# A nanobody on the helical face of an LXG protein

Picture a glutamine standing out from a helix, with a nanobody's side chains gathered around it, some offering hydrogen bonds and others pressing against it. That glutamine belonged to our target, an LXG domain-containing protein from Bacillus.

The target sequence was: MGKQPLTEEQFSFVQQYVDLLTTIEEGFVYVINSFEDYSKTESDQMLSDIFAALYQVANVNETLQSIFADDIQEVIDRFETVAEQASQLNGFFNDQRMKEQVIKESLYPAFHAWAQEMEQVLAPYVRI

The starting nanobody, a VHH of 112 residues, was: EVQLVESGGGLVQAGGSLRLSCVASGIDLDDSPIAWYRQPPGNERDWVATIFLTFTRYADSVKGRFTVSRDNAKNTLYLQMNSLEPEDTATYYCWDLEDLIWGQGTLVTVSS

The predicted pose of the binder on its target:
């Protein structure tokens, strides 16, 4: 099945969507490194910004689905797994050990795997 | 209705500086990634920089020369462009990820 060309607006949307995923990836790496490197003093703000960015991914996934009907929809839907991992932190802000464990062992691995898959399926629409 | 209005473009000599503005209405700039793009004469639009929350990202061609920033009280995004080169000549646009809209653009001409 051939791929339809994107409009200029859709191209910019996909480009910035992928950039948002890269930004979140870099944010997670900073936060995880901060668990063992106290010279990294911005980790609480960075984690808060990561959650806001994940919320924005959820918001714009509806637009992404409208651009890429059946081709990519299953990958987009797997973002729900990432969202479920993020929700584990909502009630446990007092337990730093549990917070670090969930981020390192559940949330970041889920996001990383999903984001890599998204970047692979979106690659034909962003850059050669 | 969401609108983005760019301003601050003009003619500048190589090595000079300009600051562009993008004023938003109908959205809060905090709520969505906002990007600067540029369209050189006769070419496609190229990404320049993106800001969202504390995150900033830049195209390699402008790193170290351009800085994006935001004034939430004025709902305005800025692009500070330093050490301008003739290759920076373009119409500059801001773009909102959530609403998929462009501003009208502001022309920057860098003369050698």
């Amino acid at each position: 099945m051939g791929k339809q060309p994107l409009t200029e607006e859709q191209f910019s949307f996909v480009q910035q969507y992928v950039d948002l995923l890269t930004t979140i990836e870099e944010g997670f790496v900073y936060v995880i490194n901060s668990f063992e490197d106290y010279s990294k003093t911005e980790s609480d703000q960075m984690l808060s910004d990561i959650f806001a960015a994940l919320y924005q991914v959820a918001n714009v996934n509806e637009t992404l689905q409208s651009i890429f009907a059946d081709d990519i929809q299953e990958v987009i839907d797997r973002f729900e797994t990432v969202a479920e991992q993020a929700s584990q932190l909502n009630g446990f802000f007092n337990d730093q050990r549990m917070k670090e464990q969930v981020i390192k062992e559940s949330l970041y691995p889920a996001f990383h795997a999903w984001a890599q898959e998204m970047e692979q399926v979106l690659a034909p629409y962003v850059r050669i | 209705e969401v609108q983005l209005v760019e301003s601050g473009g003009g003619l500048v000599q190589a090595g000079g500086s300009l600051r562009l503005s993008c004023v938003a209405s109908g959205i809060d700039l905090d709520d969505s990634p906002i990007a600067w793009y540029r369209q050189p004469p006769g070419n496609e639009r190229d990404w320049v920089a993106t800001i969202f929350l504390t995150f900033t990202r830049y195209a390699d061609s402008v790193k170290g020369r351009f800085t994006v920033s935001r004034d939430n009280a004025k709902n305005t995004l800025y692009l500070q462009m330093n050490s301008l080169e003739p290759e920076d000549t373009a119409t500059y646009y801001c773009w909102d990820l959530e609403d998929l809209i462009w501003g009208q653009g502001t022309l920057v001409t860098v003369s050698s």

All the structures and outcomes here came from computation, and none from experiment. Residues are numbered sequentially along each chain, without an antibody numbering scheme.

The glutamine was Gln16. At the start, the nanobody's Tyr37 and Thr50 hydrogen-bonded to it, while CDR3 covered the target's neighbouring Phe13. CDR2 reached across to the target's acidic Asp19, Glu26 and Asp49. Each trial mutated the best nanobody so far, which I'll call the template, and was compared with it.

## From the base of CDR3 across to CDR2

We begin in CDR3, where trial 1 changed Trp95 to Ser. Predicted affinity decreased sharply. The tryptophan had lain against the target's Ser12, Phe13 and Gln16, and with serine the model could no longer place the nanobody reliably. Such a small side chain presumably left much of that surface uncovered.

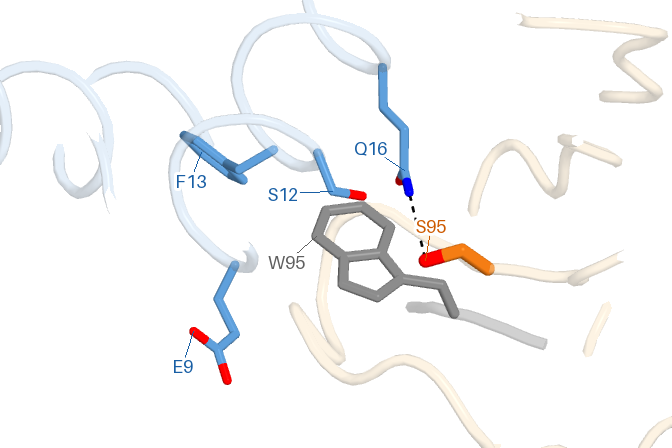
Trp95 to Ser near the target's Ser12, Phe13 and Gln16, with the old side chain in gray, the new one in orange and target residues in blue. These views use one predicted model apiece and draw its polar contacts as dashes; the text follows the consensus of the predictions, so the two can differ.

Trial 2 took Leu53 to Gln in CDR2, and predicted binding was weaker. Leucine had rested against the target's Asp49. Glutamine kept that contact and added Ala52, but formed no hydrogen bond, so its polar amide may have been partly buried for little return. The template stayed as it was.

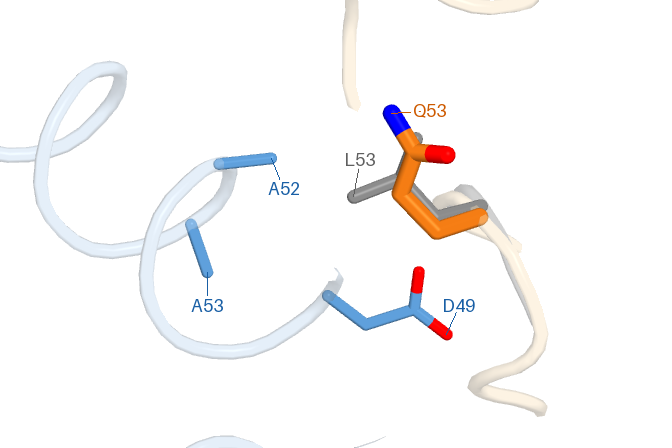
Leu53 to Gln beside the target's Asp49, Ala52 and Ala53.

In trial 3, Phe52 to Leu came with Arg57 to Gly, both in CDR2. The pair ranked far worse, with no dependable binding geometry. The phenylalanine had touched the target's Leu20, Ala53 and Gln56, and the arginine had made salt bridges to Asp19 and Glu26. A ring and a charge disappeared together, so we cannot divide the blame.

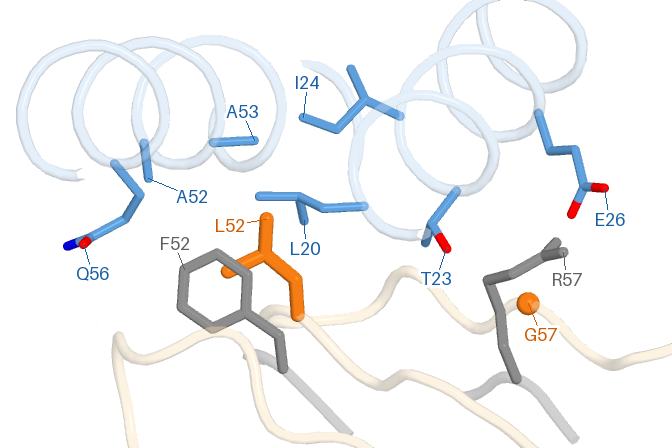
Phe52 to Leu and Arg57 to Gly, with target residues including Leu20, Glu26, Ala53 and Gln56.

Trial 4 changed Leu53 to Arg, and predicted affinity increased. Arginine still lay against the target's Asp49, but now formed a salt bridge with it too. Compare that with glutamine: in both variants the nanobody's Phe52 traded the target's Leu20 for Ala52, so the positive charge was the likelier source of the gain. Arg53 entered the template.

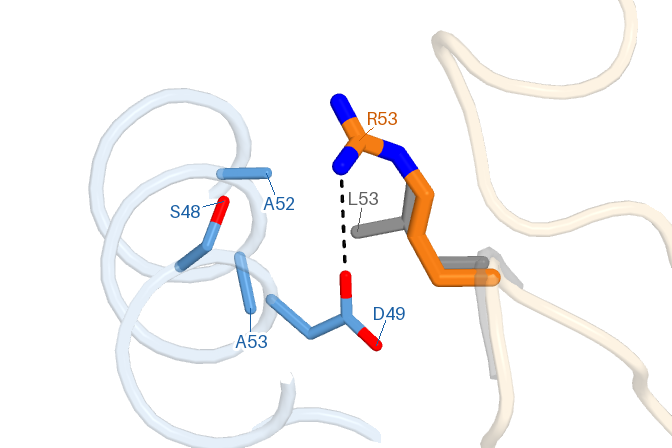
Leu53 to Arg near the target's Ser48, Asp49 and Ala52.

## The acidic edge and the surface around Gln16

With Pro33 to Arg in CDR1 and Arg57 to Glu in CDR2, trial 5 sent computed binding far down. No convincing complex emerged. Proline had sat against the target's Leu20 and Gln56, so one mutation put a charge by a hydrophobic residue. The other put an acid opposite the target's Asp19 and Glu26, inviting repulsion. Either could have been responsible.

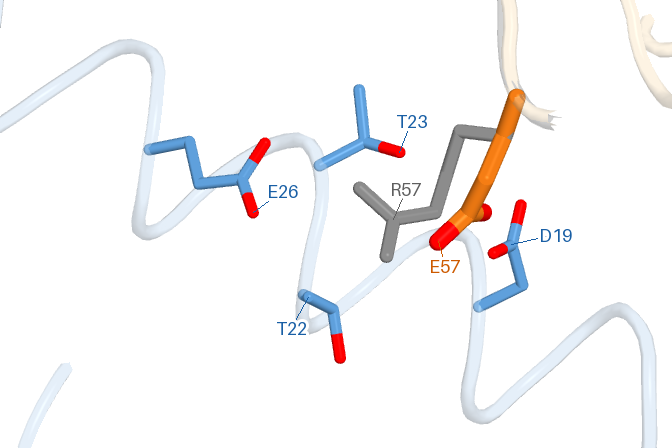
Arg57 to Glu near the target's Asp19 and Glu26, with the variant laid onto the earlier design's pose.

Trial 6 combined Thr50 to Tyr in CDR2 with Leu100 to Phe in CDR3. Predicted affinity was much lower, and the nanobody's position became uncertain. Threonine had hydrogen-bonded to the target's Gln16, and leucine had leaned on Phe13. Both replacements were bulkier and may have crowded the interface, though neither was tested alone.

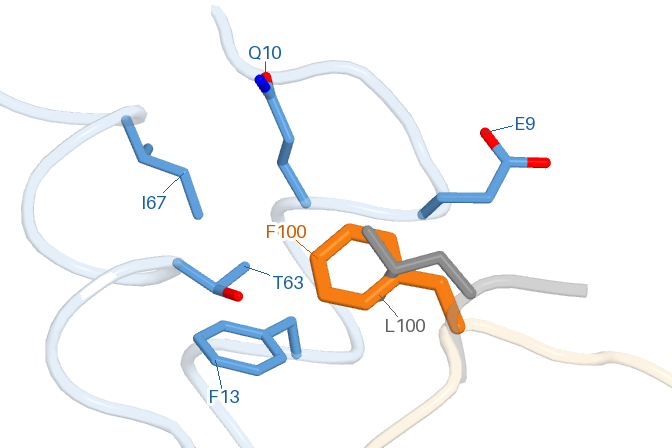
Leu100 to Phe, with target residues including Glu9, Phe13 and Thr63.

Back in CDR2, trial 7 changed Phe55 to Ile, and predicted binding was much weaker. The ring had spanned the target's Thr23, Met46 and Asp49; with isoleucine, the model found no trustworthy arrangement. Being hydrophobic was apparently not enough. A shorter, branched side chain probably could not bridge those residues as a flat ring did.

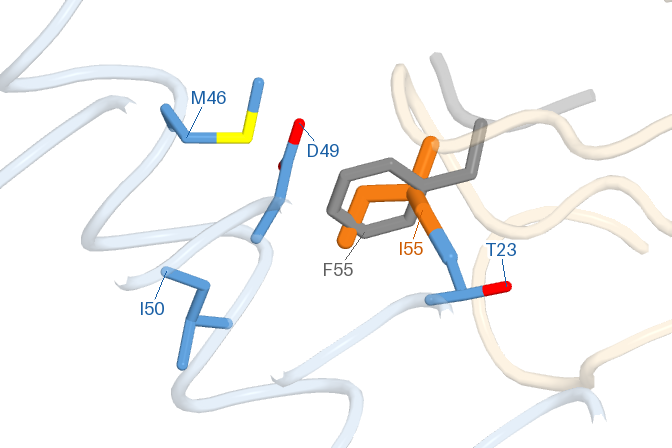
Phe55 to Ile among the target's Thr23, Met46, Asp49 and Ile50.

Trial 8 tried Trp95 to Val, which ranked far worse and left the docking unresolved. Valine is nonpolar, yet like serine it is far too small to cover the target's Ser12, Phe13 and Gln16 as tryptophan had. Taken together, the two substitutions suggested that this position needed a broad side chain.

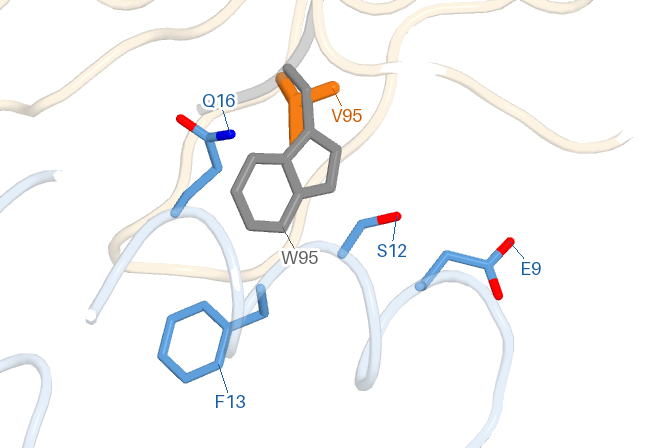
Trp95 to Val facing the target's Ser12, Phe13 and Gln16.

For trial 9, the mutations were Ser32 to Tyr in CDR1 and Arg57 to Asn. Predicted affinity decreased steeply, and no reliable complex was modelled. Serine had only grazed the target's Gln56, while arginine had paired with Asp19 and Glu26, which neutral asparagine could not do. Every replacement of Arg57 had fared badly, but always alongside another mutation, so its importance remained an inference.

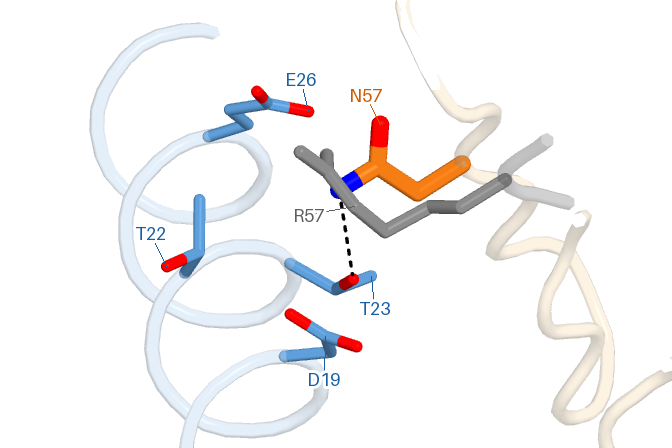
Arg57 to Asn opposite the target's Asp19, Thr22, Thr23 and Glu26.

## The Asp49 side and the Phe13 patch

Trial 10 paired Thr54 to Ser in CDR2 with Leu97 to Phe in CDR3, and computed binding went up. Serine kept the hydrogen bond to the target's Asp49 and added one through the backbone. Phenylalanine kept leucine's contacts with the target's Phe13, Gln16 and Val60 and extended to Tyr17 and Leu20, as a wider ring might on a largely hydrophobic patch. Either mutation could have supplied the gain, and both were carried forward.

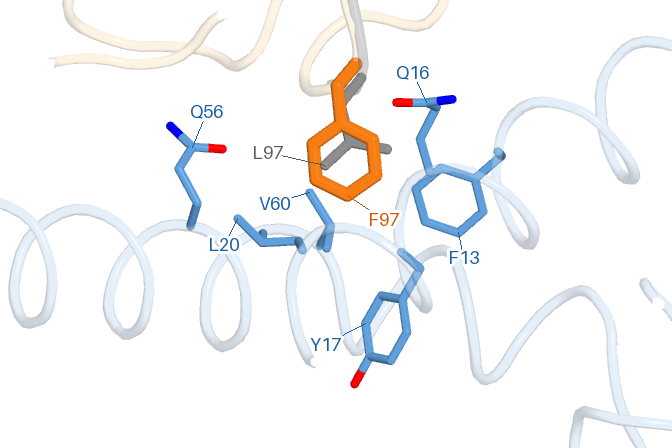
Leu97 to Phe against the target's Phe13, Gln16, Tyr17, Leu20 and Val60.

Trial 11 then changed Ser54 to Lys, and predicted affinity was lower. You might have expected a lysine to pair with the target's Asp49. In the model it merely lay against Asp49 and Gln45, with no salt bridge, and serine's hydrogen bonds were gone. This position seemed better served by a short hydroxyl side chain.

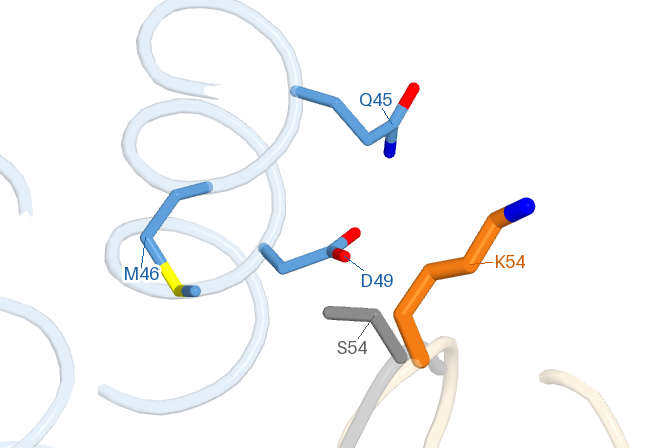
Ser54 to Lys beside the target's Gln45, Met46 and Asp49.

In trial 12, Arg53 to Ser was joined by Phe97 to Val. The variant ranked much worse and had no well-defined placement. Serine could not reproduce the salt bridge to the target's Asp49, and valine offered far less surface to the patch around Phe13 and Tyr17. Both losses were plausible causes, and this trial could not separate them.

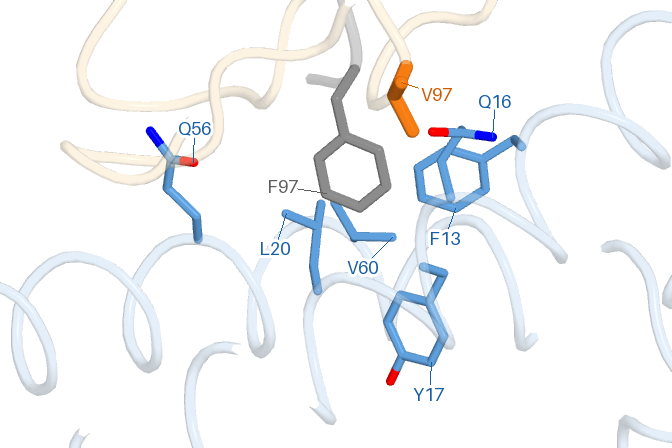
Phe97 to Val, with target residues including Phe13, Tyr17, Leu20 and Val60.

## Around Leu20 and Gln56

Trial 13 changed Phe52 to Ile on its own, and computed binding went down a long way. The ring had covered the target's Ala52, Ala53 and Gln56; isoleucine kept Ala53 but otherwise touched Thr23 and Asp49. Farther off, the nanobody's Tyr37 lost its hydrogen bonds to Gln15 and Gln16 and made one to Asp19. That suggested the whole nanobody had shifted without the ring.

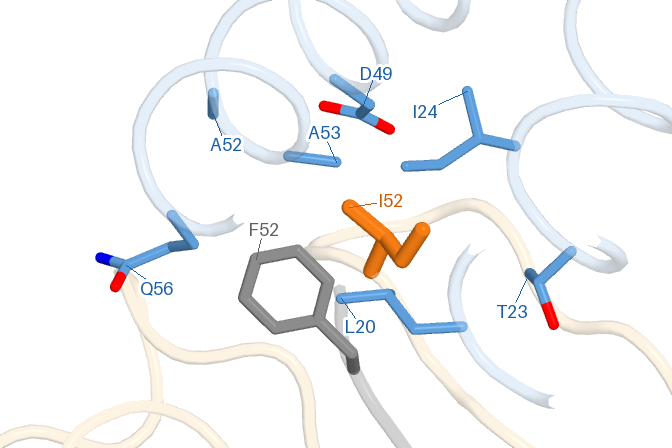
Phe52 to Ile, with target residues including Thr23, Asp49, Ala53 and Gln56.

Trial 14 took Pro33 to Leu in CDR1. Predicted binding was stronger, and Leu33 joined the template. Leucine kept proline's contact with the target's Leu20 but let go of Gln56. Elsewhere, the nanobody's Arg53 reached Ala52, while Phe97 left Leu20 and Glu98 lost a hydrogen bond to Gln56. Leucine against leucine may have been a snugger hydrophobic fit, but the contacts alone did not explain the gain.

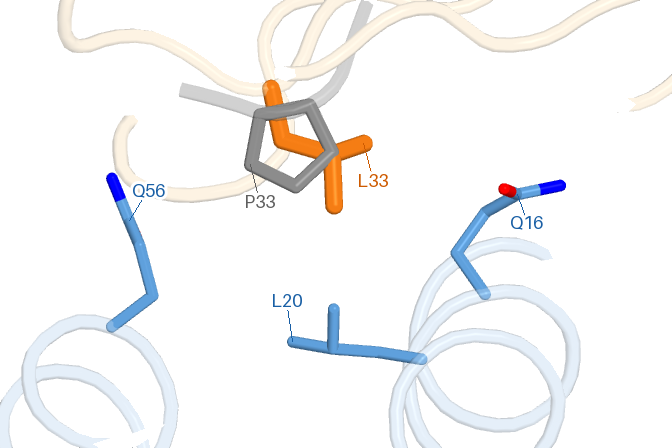
Pro33 to Leu near the target's Gln16, Leu20 and Gln56.

Nearby in CDR1, trial 15 changed Asp31 to Asn, and predicted affinity was essentially unchanged. Aspartate had made a backbone hydrogen bond to the target's Gln56, whereas asparagine only brushed that residue. Neither that bond nor the charge seemed to matter much, and the template kept Asp31.

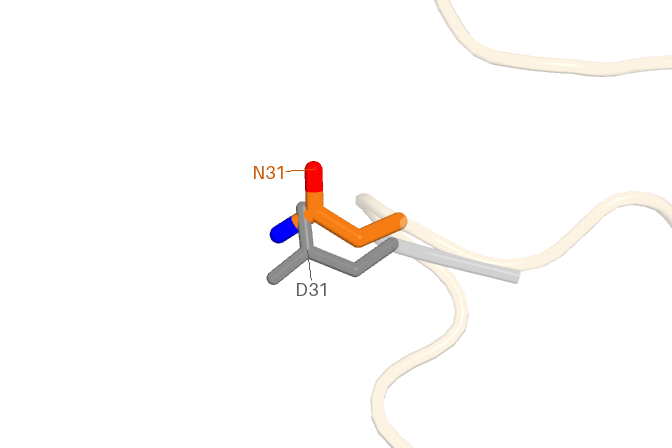
Asp31 to Asn, with no target residue close enough to be drawn.

With Phe52 to Arg, in trial 16, predicted affinity decreased markedly. Arginine hydrogen-bonded to the target's Gln56 and the backbone of Ala52, and new salt bridges appeared in the nanobody's framework, but the contact with Ala53 was lost. So more polar bonds did not make a better design. As with isoleucine, the likely cost was the flat ring that had fitted over the alanines.

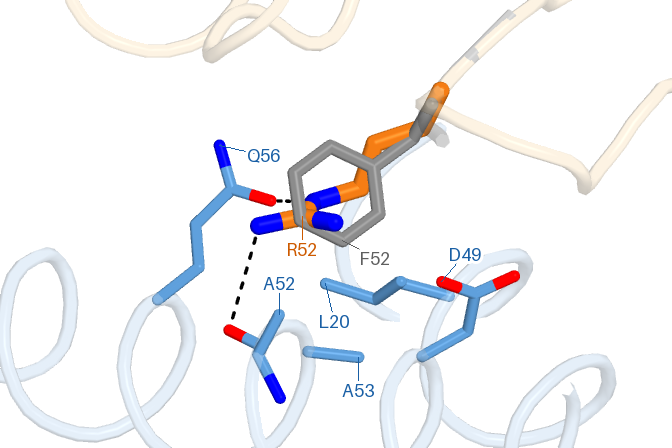
Phe52 to Arg, with target residues including Ala52, Ala53 and Gln56.

Trial 17 changed Phe97 to Tyr, adding just a hydroxyl, and it ranked far worse. Tyrosine touched the same target residues: Phe13, Gln16, Tyr17 and Val60. Elsewhere, the nanobody's Tyr37 lost its hydrogen bond to Gln15, and Arg57 its salt bridge to Asp19. An unpaired hydroxyl may have nudged the interface, though the local contacts did not account for so large a drop.

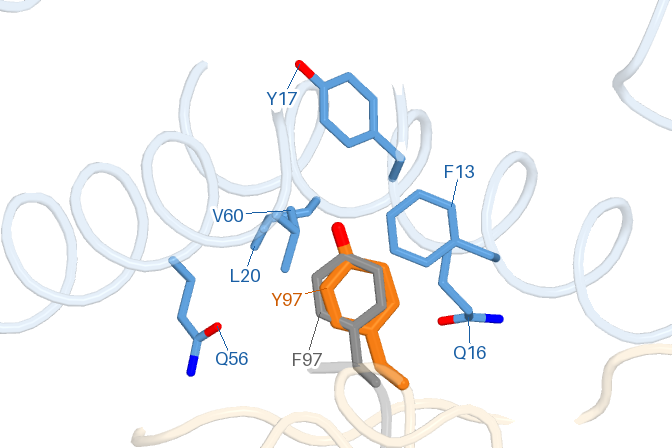
Phe97 to Tyr, with target residues including Phe13, Gln16, Tyr17 and Val60.

## The interface as a whole

The best design came from trial 14 and carried Pro33 to Leu, Leu53 to Arg, Thr54 to Ser and Leu97 to Phe. It ranked far better than the start, and its interface was modelled with confidence.

Its sequence was: EVQLVESGGGLVQAGGSLRLSCVASGIDLDDSLIAWYRQPPGNERDWVATIFRSFTRYADSVKGRFTVSRDNAKNTLYLQMNSLEPEDTATYYCWDFEDLIWGQGTLVTVSS

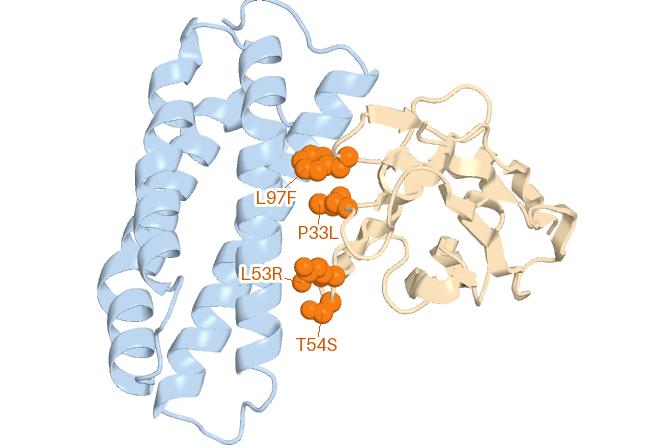
The final complex, with the target in pale blue, the nanobody in pale orange and side chains that differ from the start as orange spheres.

So what did this target want? The predictions favored aromatic rings on the nanobody: Trp95 over the target's Ser12, Phe13 and Gln16, Phe52 over Ala52 and Ala53, and Phe55 between Thr23 and Met46. The best design also placed Phe97 by the target's Tyr17 and Val60, and Leu33 against Leu20, while Tyr37 and Thr50 kept their hydrogen bonds to Gln16.

At the target's Asp49, the predictions favored arginine at binder position 53 and a small hydroxyl side chain at 54. Keeping Arg57 opposite the target's Asp19 and Glu26 looked prudent, although it was never changed alone.

They argued against shrinking the rings or replacing them with branched side chains, and against arginine at 52, glutamine at 53, lysine at 54 and tyrosine at 97. Positive charge appeared to help where it actually paired with an acid, and the nonpolar patches were best matched by side chains of the right shape.